Substitutions in a nanobody against a methyltransferase domain

The target is a methylated-DNA-[protein]-cysteine S-methyltransferase DNA binding domain-containing protein from a SAR202 cluster bacterium.

Target sequence: MINCANKLPNTFEKIYAVVSSIPLGLVMTYSQVALYSGVTNPRLVGNALFKLNENNRNIPWQRVVNSRGRISDRSQEQMKNQKNLLESEGVCFDENDRIDLDIYGV

Starting nanobody, numbered sequentially along the chain: EVQLVESGGGLVQAGGSLRLSCAASGSIAGAAAVGWYRQAPGKQRVVVASILRHGIPAYSNSVKGRFTISRDNAKNTVYLQMNSLKPEDTAVYYCWLFFGPFLQYWGQGTQVTVSS

Here is the predicted structure of the unmutated complex.
């Protein structure tokens, strides 16, 4: 079923619910969020998180990382901001800017 | 069906200490996180502290340095030592177990009241 309406897809709300559930000190990968949200395409997770500025939602977007345990490529300021938020939550990055998903992953 | 029972709440003077306990009816060893949330009157329930499956603690900024979370897997019990208590720490404190977004357990809550 294809949604043609001018409103946010139901899948975005499912994604936001899953991301909101990520506990302090833990992270999920985009694929994990997609799996729990019932969506097949992890790109939709990225799209939903990008739309957060427009939604004015207070959701812990910083807790979503790629499958290698790295912050996704974006502006250096945005990457630094996400890293700072995760570090303040107790998440450690190694010398290659990777998070140990066995320790910090859901 | 895991049941969580909190204890140790009460009335305490500012600067004082309390120790909360949470007994689980089942194993907590497999949880990705166990911890404590609190809810002040008229406010949203917010995280206080959690402890990850490998024993790594995480704290909200408001309690860092004052509160200590620990767990005893043999007793299936989670503890929260609260020192240097402030009136703004007044809330219902909830024990919480997290196995995943759709498998979480909550206690009934225990009241902590810090008087000035």
């Amino acid at each position: 079923m294809i949604n043609c309406a001018n409103k946010l897809p139901n899948t975005f709300e499912k994604i936001y619910a899953v991301v909101s559930s990520i506990p302090l000190g833990l992270v999920m990968t985009y694929s994990q969020v997609a799996l729990y949200s019932g969506v097949t395409n992890p790109r939709l997770v990225g799209n939903a998180l990008f739309k957060l500025n427009e939604n004015n939602r207070n959701i812990p977007w910083q807790r979503v990382v790629n499958s290698r345990g790295r912050i996704s490529d974006r502006s250096q300021e945005q990457m630094k901001n996400q890293k700072n938020l995760l570090e303040s939550e107790g998440v450690c990055f190694d010398e290659n800017d990777r998070i140990d998903l066995d320790i910090y992953g859901v | 069906e895991v049941q969580l029972v909190e204890s140790g709440g009460g009335l305490v003077q500012a600067g004082g200490s309390l120790r909360l306990s949470c007994a689980a009816s089942g194993s907590i060893a497999g949880a990705a996180a166990v911890g404590w949330y609190r809810q002040a009157p008229g406010k949203q329930r917010v995280v206080v502290a959690s402890i990850l499956r490998h024993g790594i603690p995480a704290y909200s900024n408001s309690v860092k340095g004052r509160f200590t979370i620990s767990r005893d897997n043999a007793k299936n019990t989670v503890y929260l030592q609260m020192n240097s208590l402030k009136p703004e720490d007044t809330a219902v404190y909830y024990c919480w177990l997290f196995f995943g977004p759709f498998l979480q357990y909550w206690g009934q809550g225990t009241q902590v009241t810090v008087s000035s």

All structures and outcomes here are computed, and none comes from an experiment.

What is the expected effect of L52Y on binding? It is predicted to be weaker than in the starting design, our initial baseline. The binder's L52, in CDR2, rests against target G25 and L26. Tyrosine keeps both, hydrogen bonds to the G25 backbone and reaches target Y104, but the binder's A58 loses target L24. The larger ring may gain its contacts at the expense of the surrounding fit.

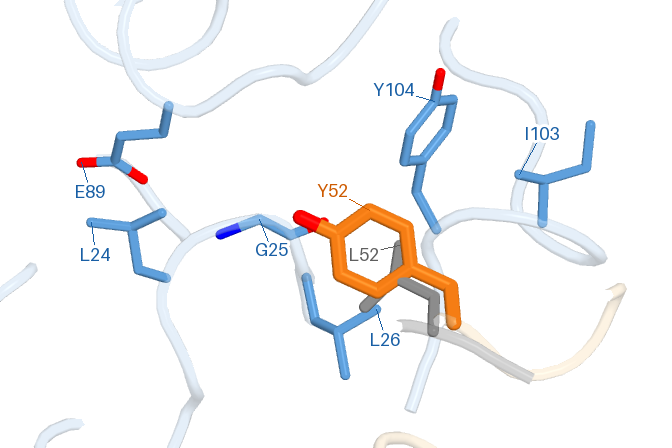
L52Y near target L24, G25, L26 and Y104, with the old side chain in gray, the new one in orange and target residues in blue. The close-ups each come from a single predicted structure, whose polar contacts are dashed; the text goes by what most predictions agree on, which may be fewer bonds.

How does P101Q rate as a change to the binder? Very harmful, most likely. In CDR3, P101 lies against target M28 and Y36, and with glutamine the complex can no longer be modelled reliably. Proline offers a compact nonpolar surface and restricts the backbone, and a flexible polar residue may fail at both jobs.

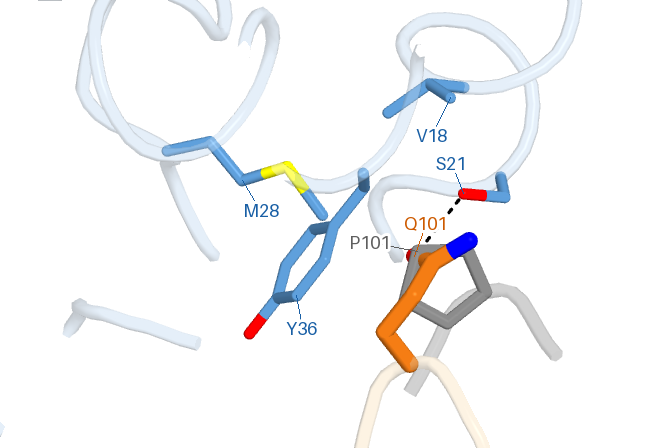
P101Q with target V18, S21, M28 and Y36.

Would I regret ordering A33L together with R53K? Probably, as predicted binding gets worse. In CDR1, leucine touches target P23 just as alanine does. In CDR2, arginine's hydrogen bond to the target G105 backbone is gone, and lysine only grazes target D102. The binder's F98 gains target L26, while its L52 and A58 lose target G25 and L24. Crowding or the missing bond could be responsible, and this pair cannot separate them.

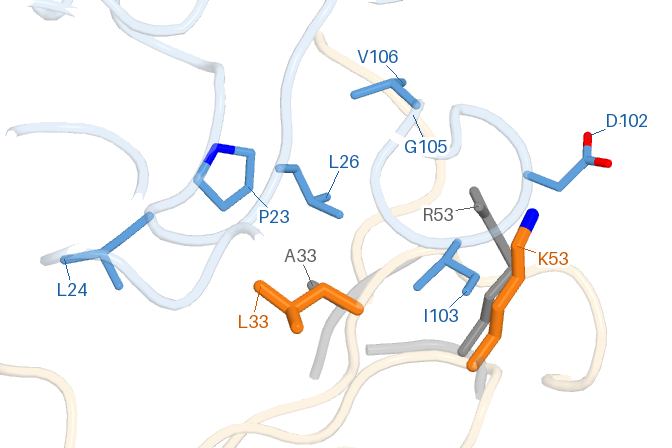
A33L and R53K with target residues including P23, D102 and G105.

Would the binder hold on more firmly with A33V and F98A? No, the prediction is a far weaker hold, with no dependable bound arrangement. In the baseline, A33 meets target P23, and F98 in CDR3 spans target S21, P23 and V106. Removing that ring plausibly leaves a hollow in the interface, although two substitutions are in play.

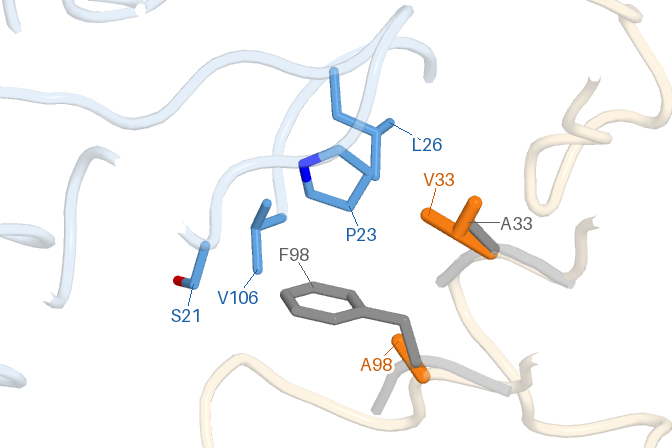
F98A and A33V, laid onto the earlier design's pose, with target S21, P23, L26 and V106.

What should we expect from S50W? Binding is predicted to be much impaired. The binder's S50, in CDR2, just brushes target L24, and with tryptophan no convincing complex emerges. There may simply be no room for so large a side chain beside this target loop.

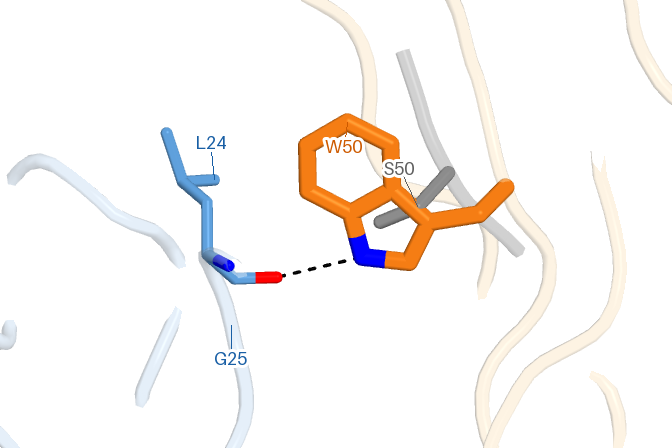
S50W with target L24 and G25.

How does A33V rate on its own? Harmful, most likely. Valine keeps the contact with target P23 and adds target L26, but the binder's L52 loses target G25. That loss also occurs in the variant with leucine at 33, suggesting that extra bulk here disturbs the neighboring CDR2 fit. The setback is smaller than with F98A included, which points to the missing ring as an additional cost in that pair.

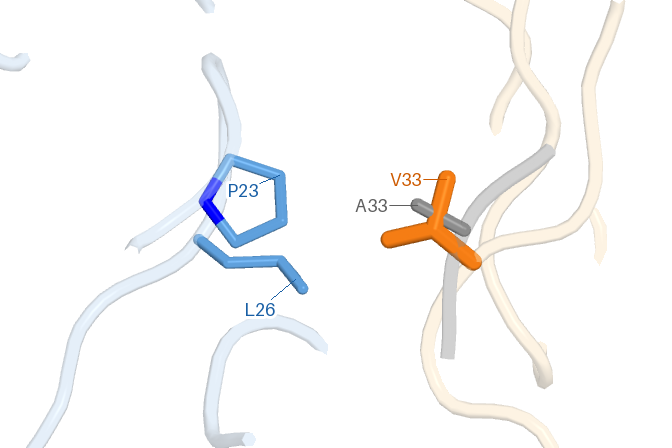
A33V with target P23 and L26.

Is F98M an order I would regret? Probably, since predicted binding falls sharply. Phenylalanine covers target S21, P23 and V106, whereas methionine yields no trustworthy pose. Being hydrophobic is apparently not enough. A flat aromatic face can stack against a proline ring in a way that a flexible chain cannot.

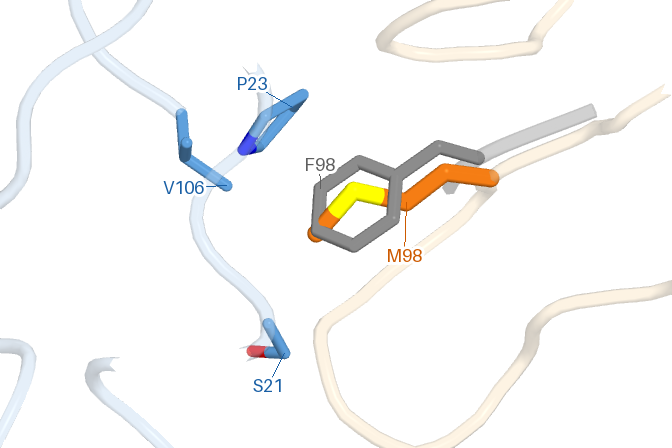
F98M with target S21, P23 and V106.

Would A32V give a firmer grip? Yes, the modelled grip is firmer. The binder's A32, in CDR1, makes only glancing contact with target L26, while valine settles against V106, the target's final residue. Two extra methyl groups seem to be enough to reach a nearby hydrophobic partner. The same exchange thus has opposite effects at adjacent positions. A32V joins the baseline.

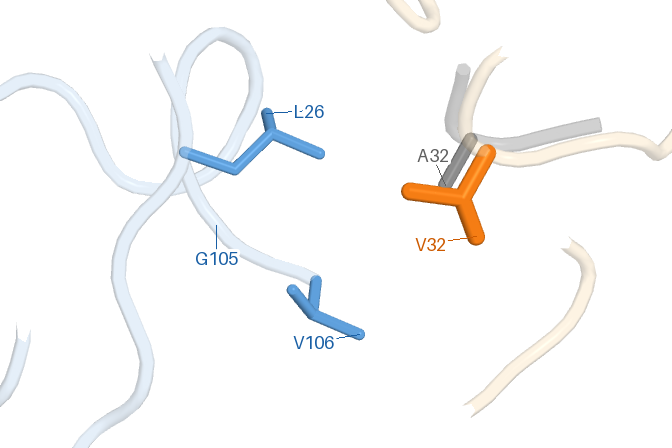
A32V with target L26, G105 and V106.

What is the outlook for P101R on this baseline? Binding is predicted to be far weaker. Proline's contacts with target M28 and Y36 give way to a complex that cannot be placed with confidence. Arginine is long and charged, and like glutamine it seems a poor match for this largely nonpolar patch.

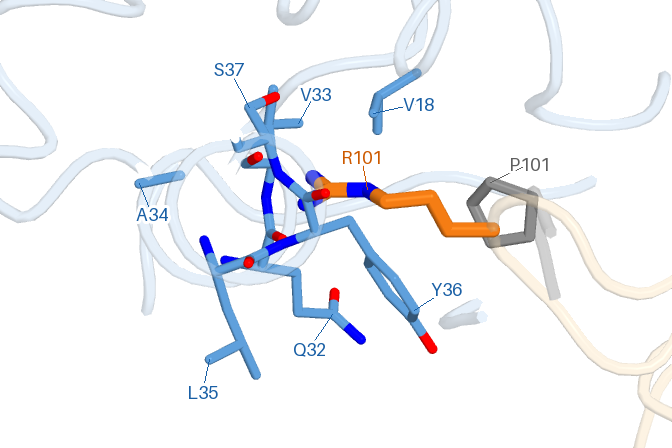
P101R, laid onto the earlier design's pose, with target residues including V18, L35 and Y36.

How should we rate F98L? Very harmful, most likely. With leucine replacing the ring over target S21, P23 and V106, the bound arrangement again becomes uncertain. Together with the methionine result, this suggests that the site needs the breadth or flatness of an aromatic side chain.

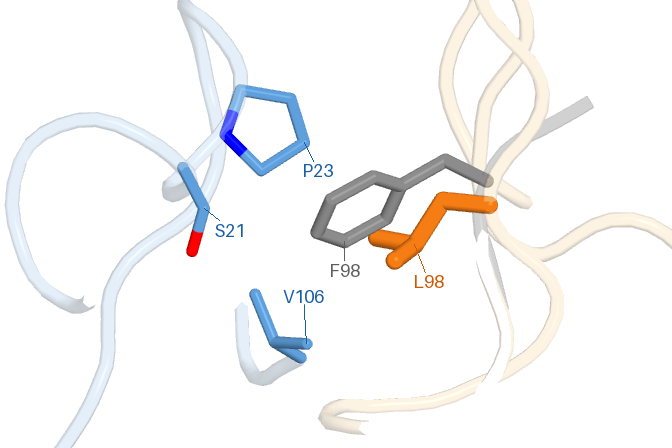
F98L with target S21, P23 and V106.

Would I regret ordering G100N with F102L? No, the pair is predicted to improve binding. Both sit in CDR3, where G100 has no consistent target contact and F102 leans on target Y36. Now asparagine and leucine both touch Y36. The binder's P101 also reaches target V18, and its A33 gains contact with target P23. The loop seems to fit better around the tyrosine, though neither substitution can be credited alone. Both are carried forward.

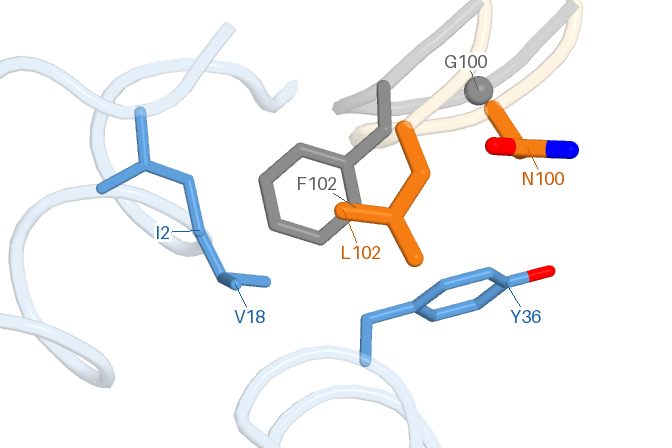
F102L and G100N with target I2, V18 and Y36.

With its neighbors changed, would P101R make the binder hold more tightly? No, the computed hold is much weaker. Proline now contacts target V18 as well as M28 and Y36, and arginine once more leaves no credible pose. The mismatch appears to persist whichever of these two sets of neighbors surrounds it.

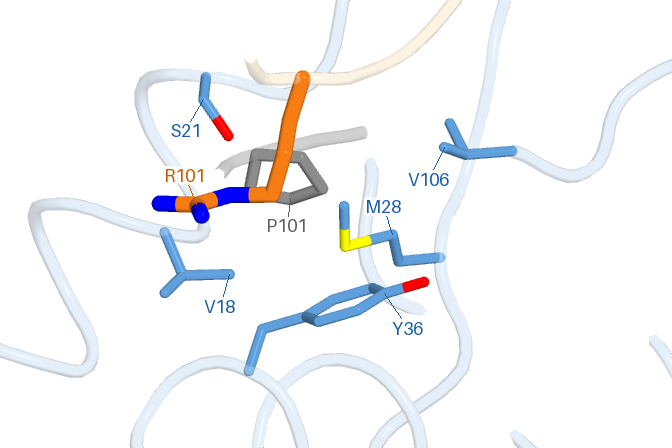
P101R with target V18, S21, M28, Y36 and V106.

What is V34A expected to do? Predicted binding improves. Neither valine nor alanine at this CDR1 position has a lasting contact with the target, so the effect seems indirect. The binder's V32 gains target L26, its S50 hydrogen bonds to the target L24 backbone, and its L52 trades target G25 for Y104. The binder's H54 loses a hydrogen bond to the target D102 backbone. A smaller side chain may let the loops settle differently, though the contacts do not establish why that comes out ahead. V34A enters the baseline.

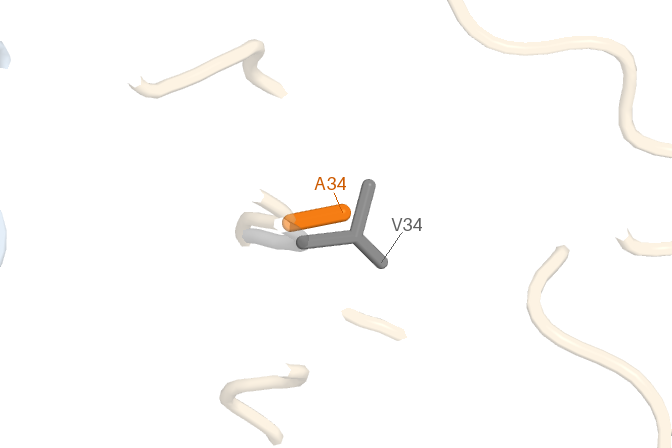
V34A, with no target residue close enough to be drawn.

How does L102P rate? Very harmful, most likely. Proline still touches target Y36, and the binder's N100 exchanges its packing against Y36 for a hydrogen bond to it, while also reaching target V106. However, the binder's V32 loses target L26 and its L52 loses target Y104. Proline may force CDR3 into a shape that unsettles the other loops, but these shifts do not fully explain so large a drop.

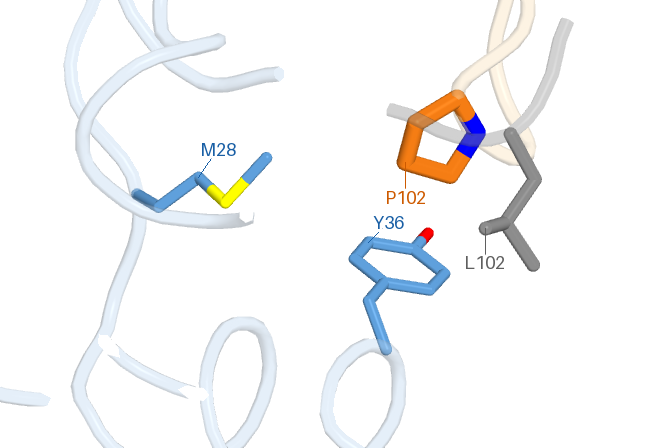
L102P with target M28 and Y36.

Would ordering F98W be a cause for regret? No, modelled binding improves. Tryptophan keeps phenylalanine's contacts with target P23 and V106, extends to target L26 and M28, and hydrogen bonds to the backbone of target S21. The binder's L52 also regains target G25. The indole offers a wider aromatic face and an NH donor, which fits the poor showing of the nonaromatic replacements. F98W is carried forward.

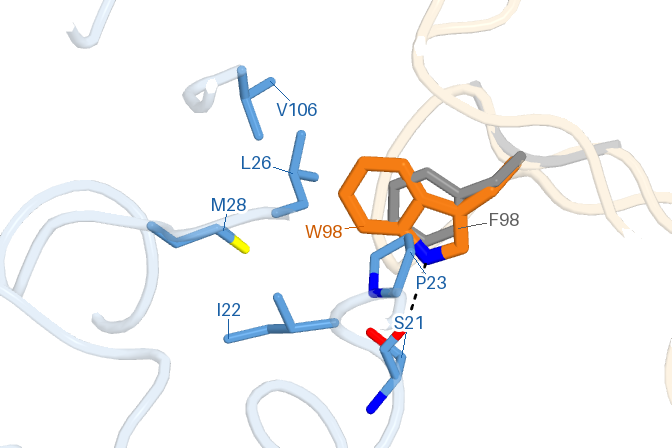
F98W with target S21, I22, P23, L26, M28 and V106.

Would L52N and P101I together tighten the hold? No, they are predicted to loosen it. Asparagine keeps target L26 and hydrogen bonds to the target I103 backbone, but gives up leucine's contacts with target G25 and Y104. Isoleucine keeps target V18 and Y36 and swaps M28 for S21. Elsewhere, the binder's V32 moves from target L26 to V106, its W98 loses L26, and its N100 loses Y36. The pose survives, unlike with glutamine or arginine at 101, hinting that a nonpolar residue is better tolerated there. The cost cannot be assigned to either substitution alone.

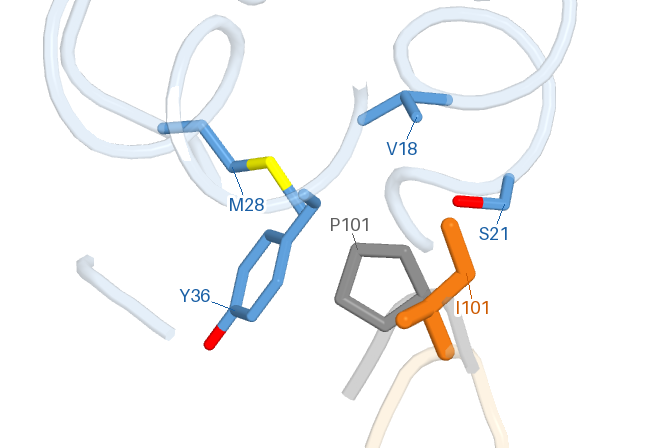
P101I with target V18, S21, M28 and Y36.

What should we expect of S50V? Computed binding is comparable to the baseline. Serine's hydrogen bond to the target L24 backbone gives way to light contact between valine and target P23 and L24, and the binder's L52 loses target G25. Given the tryptophan result, modest size may matter more here than the bond. The baseline keeps its serine.

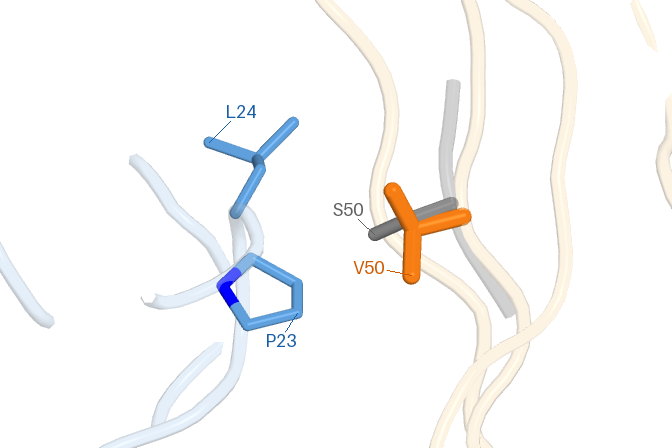
S50V with target P23 and L24.

The best design overall carries A32V, V34A, F98W, G100N and F102L. Its predicted binding is far better than that of the starting nanobody, and its interface is modelled with confidence.

Final sequence: EVQLVESGGGLVQAGGSLRLSCAASGSIAGAVAAGWYRQAPGKQRVVVASILRHGIPAYSNSVKGRFTISRDNAKNTVYLQMNSLKPEDTAVYYCWLWFNPLLQYWGQGTQVTVSS

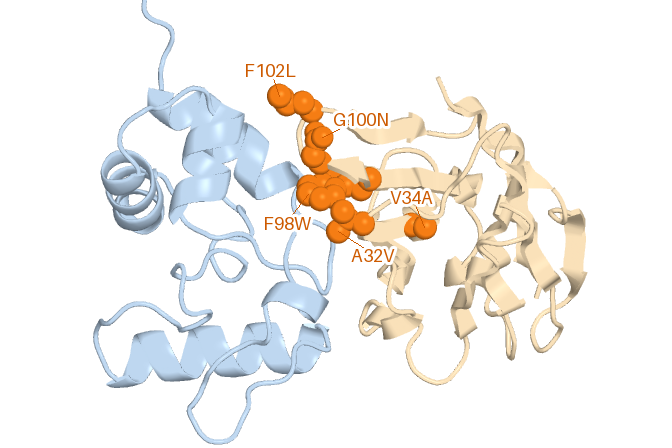
The final complex, with the target in pale blue, the binder in pale orange and the side chains that differ from the start as orange spheres.

For this target, the predictions favor a binder that covers the loop from P23 to L26 and the nearby M28 and Y36 with closely fitted, mostly nonpolar side chains. Binder position 98 needs an aromatic ring, and tryptophan does best, spanning target P23, L26, M28 and V106 while bonding to the S21 backbone. Proline is favored at binder position 101, against target V18, M28 and Y36, with asparagine at 100 and leucine at 102 as a pair flanking it on Y36.

Around that core, the models prefer valine at binder position 32, alanine at 33 and 34, a small residue such as serine or valine at 50, and leucine at 52 against target G25, L26 and Y104. The final interface also has binder W96 on target P23, V47 and A58 on target L24, I56 on target Y104, and K64 bonded to the target S88 backbone, though no variant tests these positions.

The predictions argue against nonaromatic residues at binder position 98, long polar or charged ones at 101, proline at 102, added bulk at 33, and large rings at 50 or 52. An extra hydrogen bond is no guarantee of progress either, since several variants gain one, lose packing elsewhere and are predicted to bind less well.